# Tuning a minibinder against a bacterial DUF6314 protein

The starting design is a 91-residue minibinder that meets its target, a bacterial DUF6314 domain-containing protein, with a helix, a loop and a strand.

Starting binder: MRRIYATDEFVDFSSGEIAERVVEVMEEYGVDAEELRAEIEEAVAEIVEFLKEYPALFYRPRYELEDGTGKFVLEYDPETKRFRIEIYKLQ

Target: MAEIEALIQRLWRQLPQIGAFAFTASNAEGSATDWCGSGEGEVVVTDHQGGWLFAEQGRYTTPHGRVLAMHNRFWWQRGEQGIRLSHLRYEQPVVLFELLPQADGCWLTAEPHLCGQDHYSAELTPSGDGFLLGWQITGPRKNERLSYRYQE

This is the structural model for those sequences.
């Protein structure tokens, strides 16, 4: 209990120090798509109703070299047993899942988020200057991974 | 750049309908779309397929294609799965 709370407090204190993101997307066996590009950009973290709002802005480059401007707003909150992650659209949060700390210091999704027929889950791995957030998306046509690196 | 066209709201267009509308508007307003036509069609088809199949982690991603005469912008709303089109003319 005390060790788990210490893990939560460590991640909680690191979240507002994040300033950048980068990610790669890849397909795994069974995926019907070959959309596997990369993204990068900046993160501005602000307090939002007692949690941390990650305002992300950057670019996504498709496998064929097309560049999209992108932005996301993720809301990180204390949950019952871990840290809850939501996608914030027009001030209306969509809860994605809660991440639960493990004894080894990594974090795992408690229950996957369903979007249509696709399941979203993630693993978070702390590091000295940020953390890794590995997404897994699975569904009838998808078996994909997004490997995010968030850095201070 | 001066914006000469925008959809009033996000619309449920196919990739073909998007590309056709962009080219029609560009030509109507005197923007030379000849050099961009094939690229518009190819880019729109690829971007639409990517956006419809990729996770809804993107909040209204925005694609721009510009040359020396004009620009088009395609914006996607993954919540409604609809598109917004903006077209600009170089002054």
């Amino acid at each position: 209990m005390a060790e788990i709370e210490a893990l939560i407090q460590r991640l909680w204190r690191q979240l507002p120090q994040i300033g950048a993101f980068a990610f790669t997307a890849s397909n795994a066996e069974g995926s019907a798509t070959d959309w596997c590009g990369s993204g990068e950009g900046e993160v501005v973290v602000t307090d939002h109703q007692g949690g941390w709002l990650f305002a992300e802005q950057g670019r996504y480059t498709t496998p064929h070299g097309r560049v999209l401007a992108m932005h996301n707003r993720f809301w990180w909150q204390r949950g019952e047993q871990g840290i809850r992650l939501s996608h914030l659209r027009y001030e209306q949060p969509v809860v994605l899942f809660e991440l639960l700390p493990q004894a080894d210091g990594c974090w795992l999704t408690a229950e996957p988020h369903l979007c249509g027929q696709d399941h979203y889950s993630a693993e978070l791995t702390p590091s000295g200057d940020g953390f890794l957030l590995g997404w897994q998306i699975t569904g009838p046509r998808k078996n994909e991974r997004l490997s995010y690196r968030y850095q201070e | 750049m001066r914006r000469i066209y925008a959809t009033d709201e996000f619309v449920d267009f196919s990739s073909g309908e998007i590309a056709e509308r962009v080219v029609e508007v560009m030509e109507e307003y005197g923007v030379d779309a000849e050099e961009l036509r094939a690229e518009i069609e190819e880019a729109v088809a690829e971007i639409v397929e990517f956006l419809k199949e990729y996770p809804a982690l993107f909040y209204r991603p925005r694609y721009e294609l510009e040359d020396g005469t004009g620009k088009f912008v395609l914006e996607y709303d993954p919540e409604t799965k609809r598109f917004r089109i903006e077209i600009y003319k170089l002054q």

On the binder's second helix, E39, E42 and E46 form salt bridges with target R66, while F50 rests against target W35, Y60 and L68. The following loop lays Y54, L57, F58 and Y59 across the target's strands. In the binder's second strand, R62 pairs backbone to backbone with target A69.

All structures and binding changes here come from a computational model, with nothing measured at the bench. Each variant is built from and compared with the best design so far, called the reference. Substitutions always belong to the binder.

## E9V, E53R and E79D

E9, in the first strand, has no lasting target contact. E53, on the second helix, forms a salt bridge with target R141, and loop residue E79 forms one with target R89.

Together, the substitutions are predicted to improve binding, and this variant becomes the reference. R53 pairs with target E144 and hydrogen-bonds to target T33, D79 keeps its salt bridge, and V9 stays off the interface. The new charge pairing is a plausible cause, though no substitution can take sole credit.

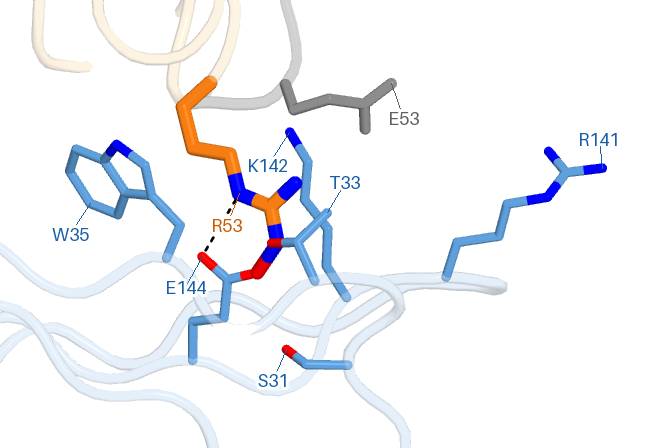
E53R, with the old side chain in gray, the new one in orange and target residues, including T33, R141 and E144, in blue. The close-ups each come from a single predicted structure, whose polar contacts are dashed; the text counts only contacts that most of the models share.

## K52E

K52 sits on the second helix without engaging the target. Reversing its charge is expected to hurt, so lysine stays. E52 gains a backbone hydrogen bond to target K142, and the contacts offer no clear explanation for the loss.

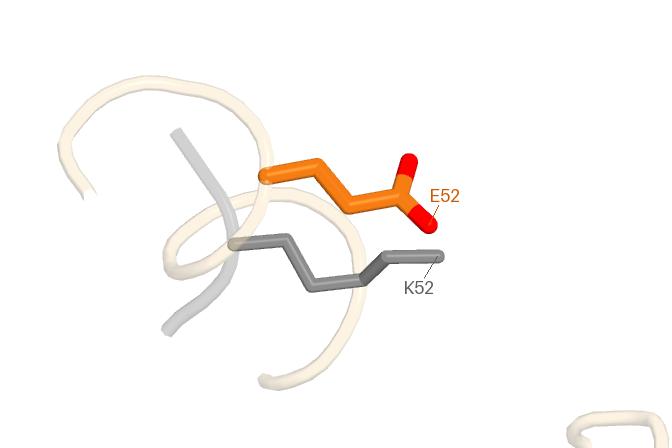
K52E, with no target residue near enough to show.

## R53D, A56N and Y63F

R53 pairs with target E144, loop residue A56 nestles against target C115 and Y120, and Y63, in the second strand, currently has no stable partner.

This variant is less likely to bind, by the model, and is dropped. D53 switches to target R141, N56 trades target Y120 for a hydrogen bond to target R89, and F63 grazes target V67. Giving up the E144 pairing or placing a polar group at 56 could be responsible.

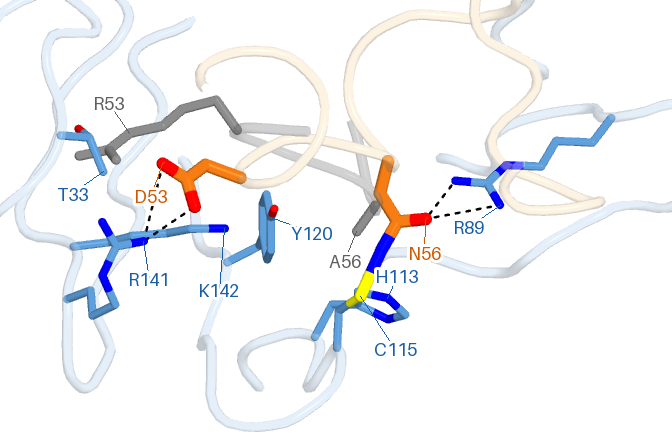
R53D and A56N near target R89, C115, Y120 and R141.

## Y54H and L57E

In the loop, Y54 lies against target W35, I137 and L146 and hydrogen-bonds to target E144. L57 contacts target Y120 and W135.

The pair is predicted to impair binding and is set aside. The binder shifts position, leaving H54 against target F23 and L146, and E57 against target C115. This largely hydrophobic surface probably suits a smaller polar ring and a carboxylate poorly, though their effects cannot be separated.

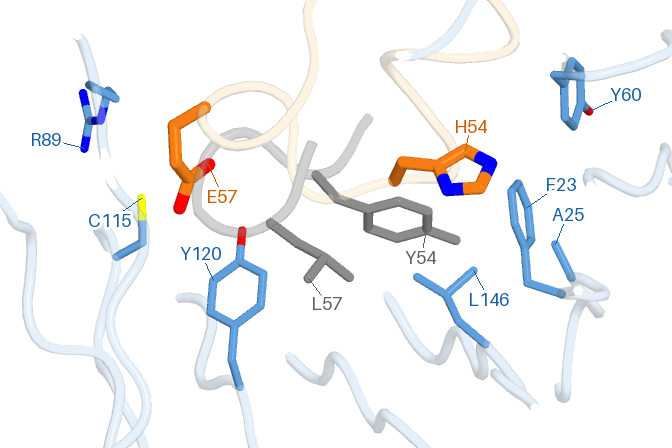
Y54H and L57E among target F23, C115, Y120 and L146.

## A56Y and R60H

A56 touches target C115 and Y120, while R60, in the second strand, only brushes target H71.

The result is a predicted loss, and the reference stands. Y56 reaches farther, to target V94, L96 and H113, while H60 makes only glancing contacts. Binder P55, L57 and Y59 all give up contacts, suggesting that the bulky ring may displace its neighbors.

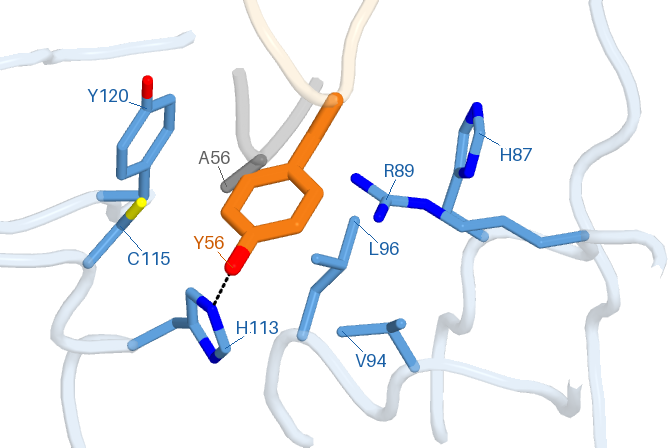
A56Y beside target V94, L96, H113, C115 and Y120.

## D67I

D67 lies in the second strand, off the interface. Isoleucine here is expected to enhance affinity, and it joins the reference.

I67 does not engage the target either, but binder Y63 now leans on and hydrogen-bonds to target R66. Isoleucine favors strands much more than aspartate does, so it may help indirectly by steadying this one.

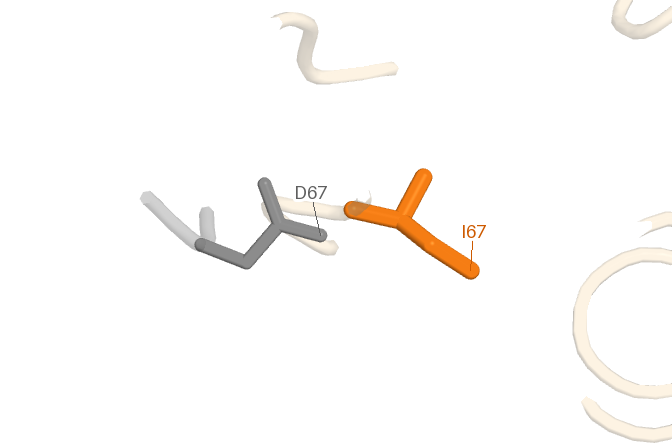
D67I, with the old binder overlaid on the new pose and no target residue near enough to show.

## Y59M

Loop residue Y59 rests against target H87, R89 and Y90, and its backbone hydrogen-bonds to target N72.

Methionine is predicted to impair binding, so tyrosine remains. M59 keeps the backbone bond and adds one to target H71, but loses target H87 and Y90. A flexible chain probably covers this patch less well than a flat ring.

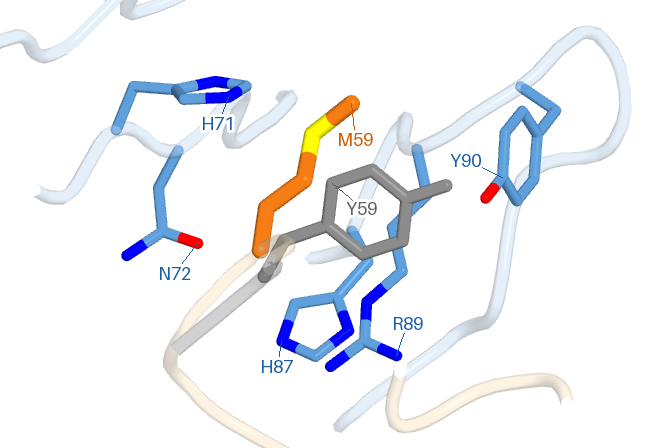
Y59M with target H71, N72, H87, R89 and Y90.

## R53I

R53 lies along target T33, W35 and K142. It sits close to that lysine's positive charge but also forms a salt bridge with target E144.

Isoleucine is expected to reduce affinity and is not kept. It touches target W35 and E144 but cannot form the salt bridge, and binder Y54 loses its hydrogen bond to target E144. Arginine's attraction to the glutamate seems to outweigh any repulsion from the lysine.

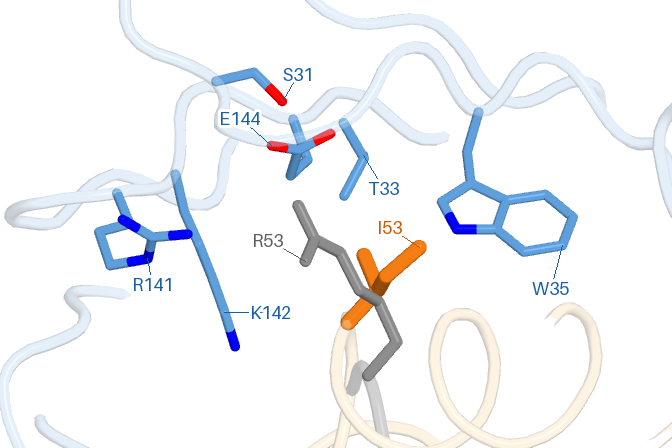
R53I near target T33, W35, K142 and E144.

## R53D, A56V and L74F

R53 pairs with target E144, A56 meets target C115 and Y120, and L74, in the third strand, has no regular target contact.

By the model, this variant is far less likely to bind, and it is discarded. D53 loses the salt bridge, V56 extends to target L96, and F74 remains off the interface. The lost pairing may be compounded by extra bulk in the loop or within the binder's fold.

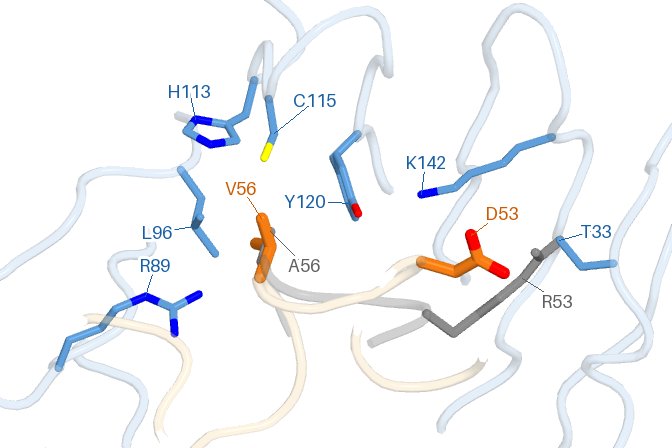
R53D and A56V with target T33, L96, C115, Y120 and K142.

## A56Y

Here tyrosine alone replaces the alanine beside target C115 and Y120. The substitution is expected to hurt, so A56 stays.

Y56 again reaches target V94, L96 and H113, while binder P55 loses target C115 and binder L57 loses target H87 and Y120. A small residue apparently lets the whole loop settle, which can matter more than one side chain's reach.

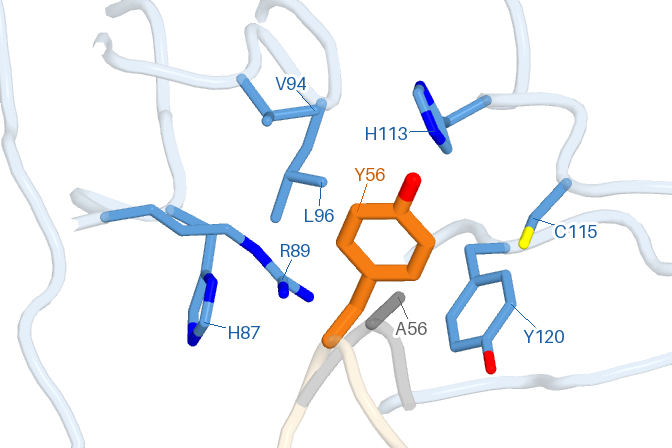
A56Y among target H87, L96, H113, C115 and Y120.

## P61L and Y63F

Both positions are in the second strand. P61 skims target L68 and A69, and Y63 hydrogen-bonds to target R66.

The pair brings a predicted gain and is carried forward. L61 contacts target M70, and F63 gives up the hydrogen bond but lies against target R66 and L68. Better hydrophobic coverage of this target strand is a likely reason, although neither substitution is tested alone.

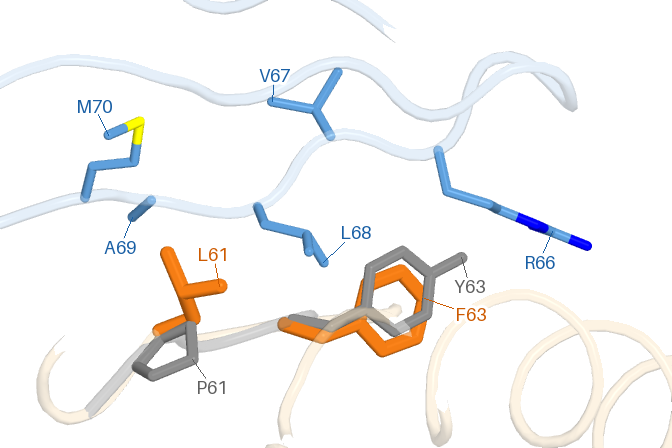
P61L and Y63F along target R66, L68, A69 and M70.

## E46D and K52E

On the second helix, E46 touches target H64 and forms a salt bridge with target R66. K52 has no persistent partner.

The predicted loss is large, and neither substitution is kept. D46 retains the salt bridge and E52 grazes target K142, but binder F50 loses target T62 and P63. The shorter acid may draw the helix into a less favorable position.

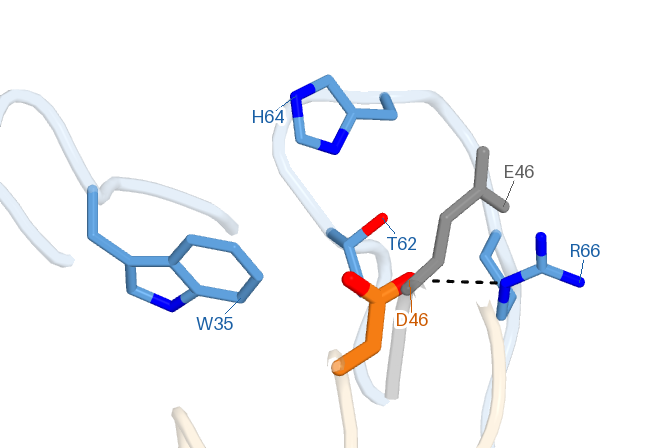
E46D near target W35, T62, H64 and R66, with the old binder overlaid on the new pose.

## Y59M and K81Q

Y59 contacts target N72, H87 and R89, while K81, in the fourth strand, sits clear of the target.

This combination is expected to reduce affinity sharply, leaving the reference unchanged. M59 abandons those partners for target M70, and Q81 only brushes target R89. Given the earlier methionine result, the missing ring is the likelier cause.

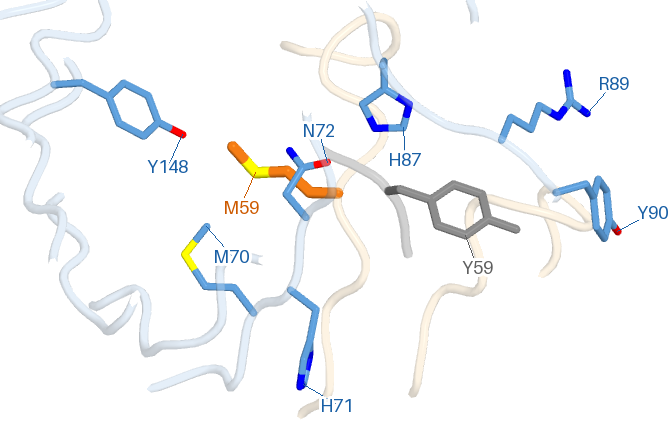
Y59M with target M70, N72, H87 and R89.

## E46D

This variant only shortens the acid that meets target H64 and R66. It is predicted to impair binding severely, so glutamate stays.

D46 looks well connected, keeping the salt bridge and adding hydrogen bonds to target T62 and H64. Yet binder F50 again loses target T62 and P63, and binder L51 loses target L68. Glutamate's extra carbon may let it reach its partner without disturbing these hydrophobic residues.

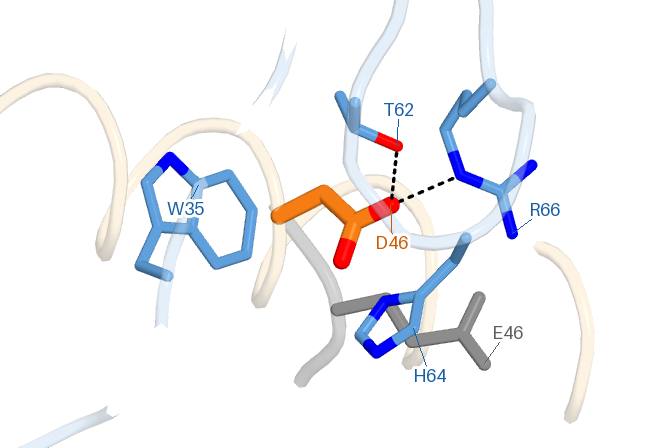
E46D beside target W35, T62, H64 and R66.

## Y59M and F63Y

Y59 lies against target H87 and R89, and F63 against target R66 and L68.

The model rates this variant less likely to bind, and it is dropped. M59 again turns to target M70, while Y63 keeps the same partners as phenylalanine. That points toward position 59 as the source of the loss.

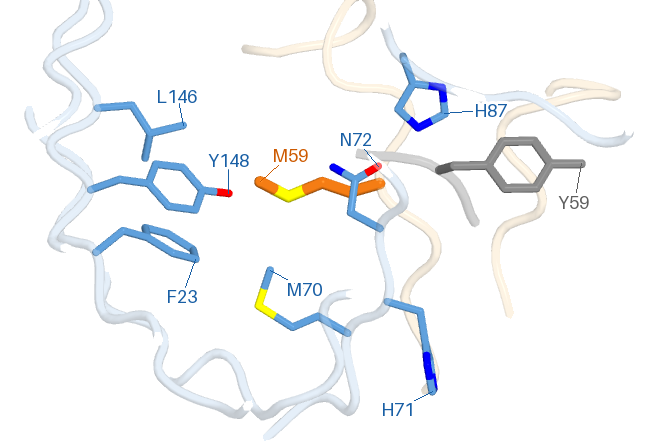
Y59M among target F23, M70, N72 and H87.

## E46D, K52E and Y59M

E46 pairs with target R66, K52 is unengaged, and Y59 covers target H87 and R89.

Changing all three is expected to hurt, and the reference holds. D46 keeps the salt bridge, E52 makes a backbone hydrogen bond to target K142, and M59 meets target M70 and N72. Binder F50 loses target W35 and T62, again suggesting a disturbed helix. The loss is milder than with E46D alone, which the contacts do not explain.

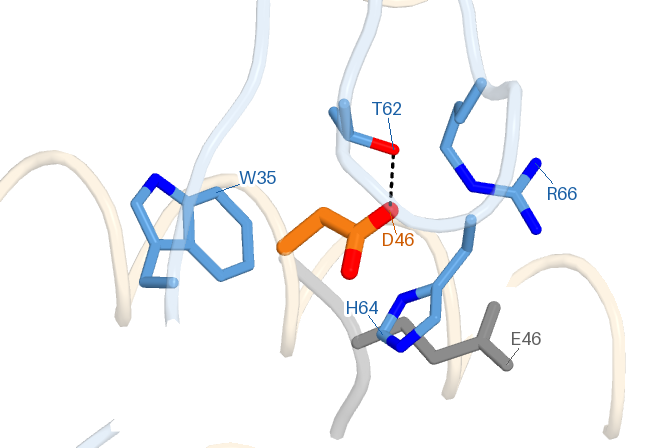
E46D with target W35, T62, H64 and R66.

## K81Q

K81, which has no consistent target contact, now changes by itself. Predicted binding is about the same, and lysine is retained. Q81 also stays off the interface, suggesting that it contributed little to the loss seen alongside Y59M.

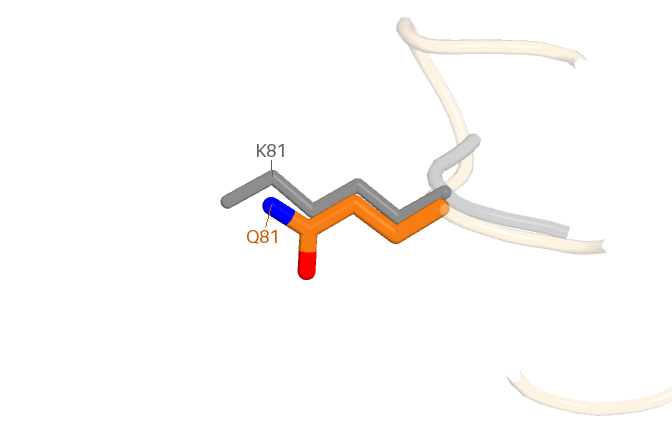
K81Q, with no target residue near enough to show.

## Y59M with L61 and F63 in place

The single substitution is repeated on the current reference, where Y59 contacts target N72, H87 and R89.

The outcome is a large predicted loss, and tyrosine stays. M59 touches target N72 and R89 but loses target H87 and the backbone hydrogen bond. Binder I47 and F50 shed contacts too, so the ring may help position the binder well beyond its own loop.

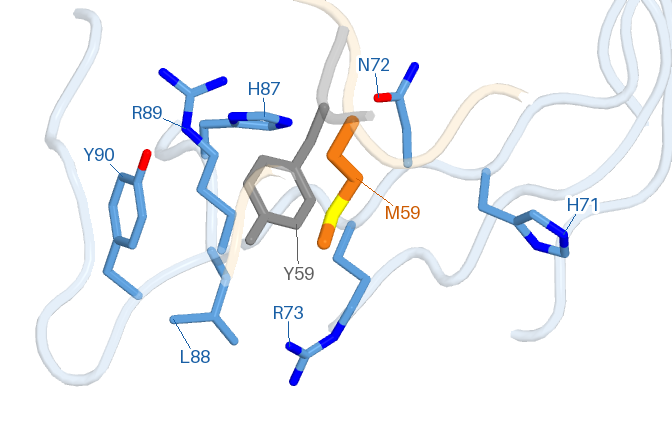
Y59M beside target N72, H87, R89 and Y90.

## The final design

The best design carries E9V, E53R, P61L, Y63F, D67I and E79D. By the model, it is far more likely to bind than the starting design, and its interface is predicted with confidence.

Final binder: MRRIYATDVFVDFSSGEIAERVVEVMEEYGVDAEELRAEIEEAVAEIVEFLKRYPALFYRLRFELEIGTGKFVLEYDPDTKRFRIEIYKLQ

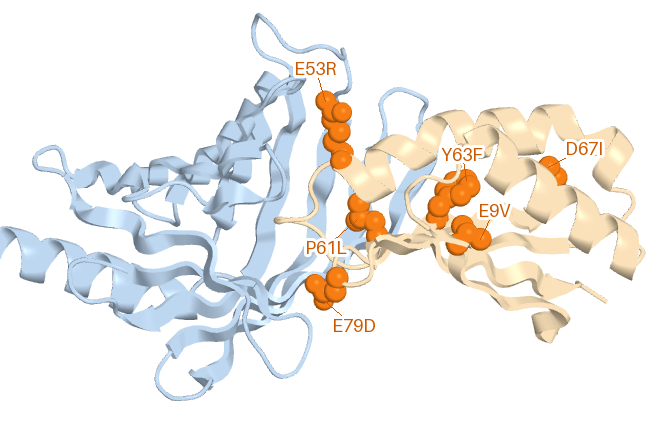
The final complex, with the target in pale blue, the binder in pale orange and side chains that differ from the start as orange spheres.

## What this target wants

The predictions favor a hydrophobic center flanked by charge pairs. On the binder's helix, F50 covers target W35, Y60, T62 and P63, with I47 and L51 against target L68. To either side, glutamate at 46 reaches target R66 and arginine at 53 reaches target E144.

In the loop, they favor a small alanine at 56 and a tyrosine at 59 against target H87 and R89, with binder D79 also pairing with that arginine. Binder Y54, L57 and F58 supply large hydrophobic side chains for the surface around target F23, W135 and L146. In the second strand, L61 and F63 are favored as a pair against target M70 and L68, and isoleucine at 67 is predicted to help without direct contact.

The predictions argue most directly against aspartate at 46, glutamate at 52, isoleucine at 53, tyrosine at 56 and methionine at 59. Aspartate at 53 and polar replacements at 54 and 57 also look unfavorable, though they appear only in combinations. On this target, a substitution that gains contacts of its own while costing its neighbors theirs is often a predicted loss.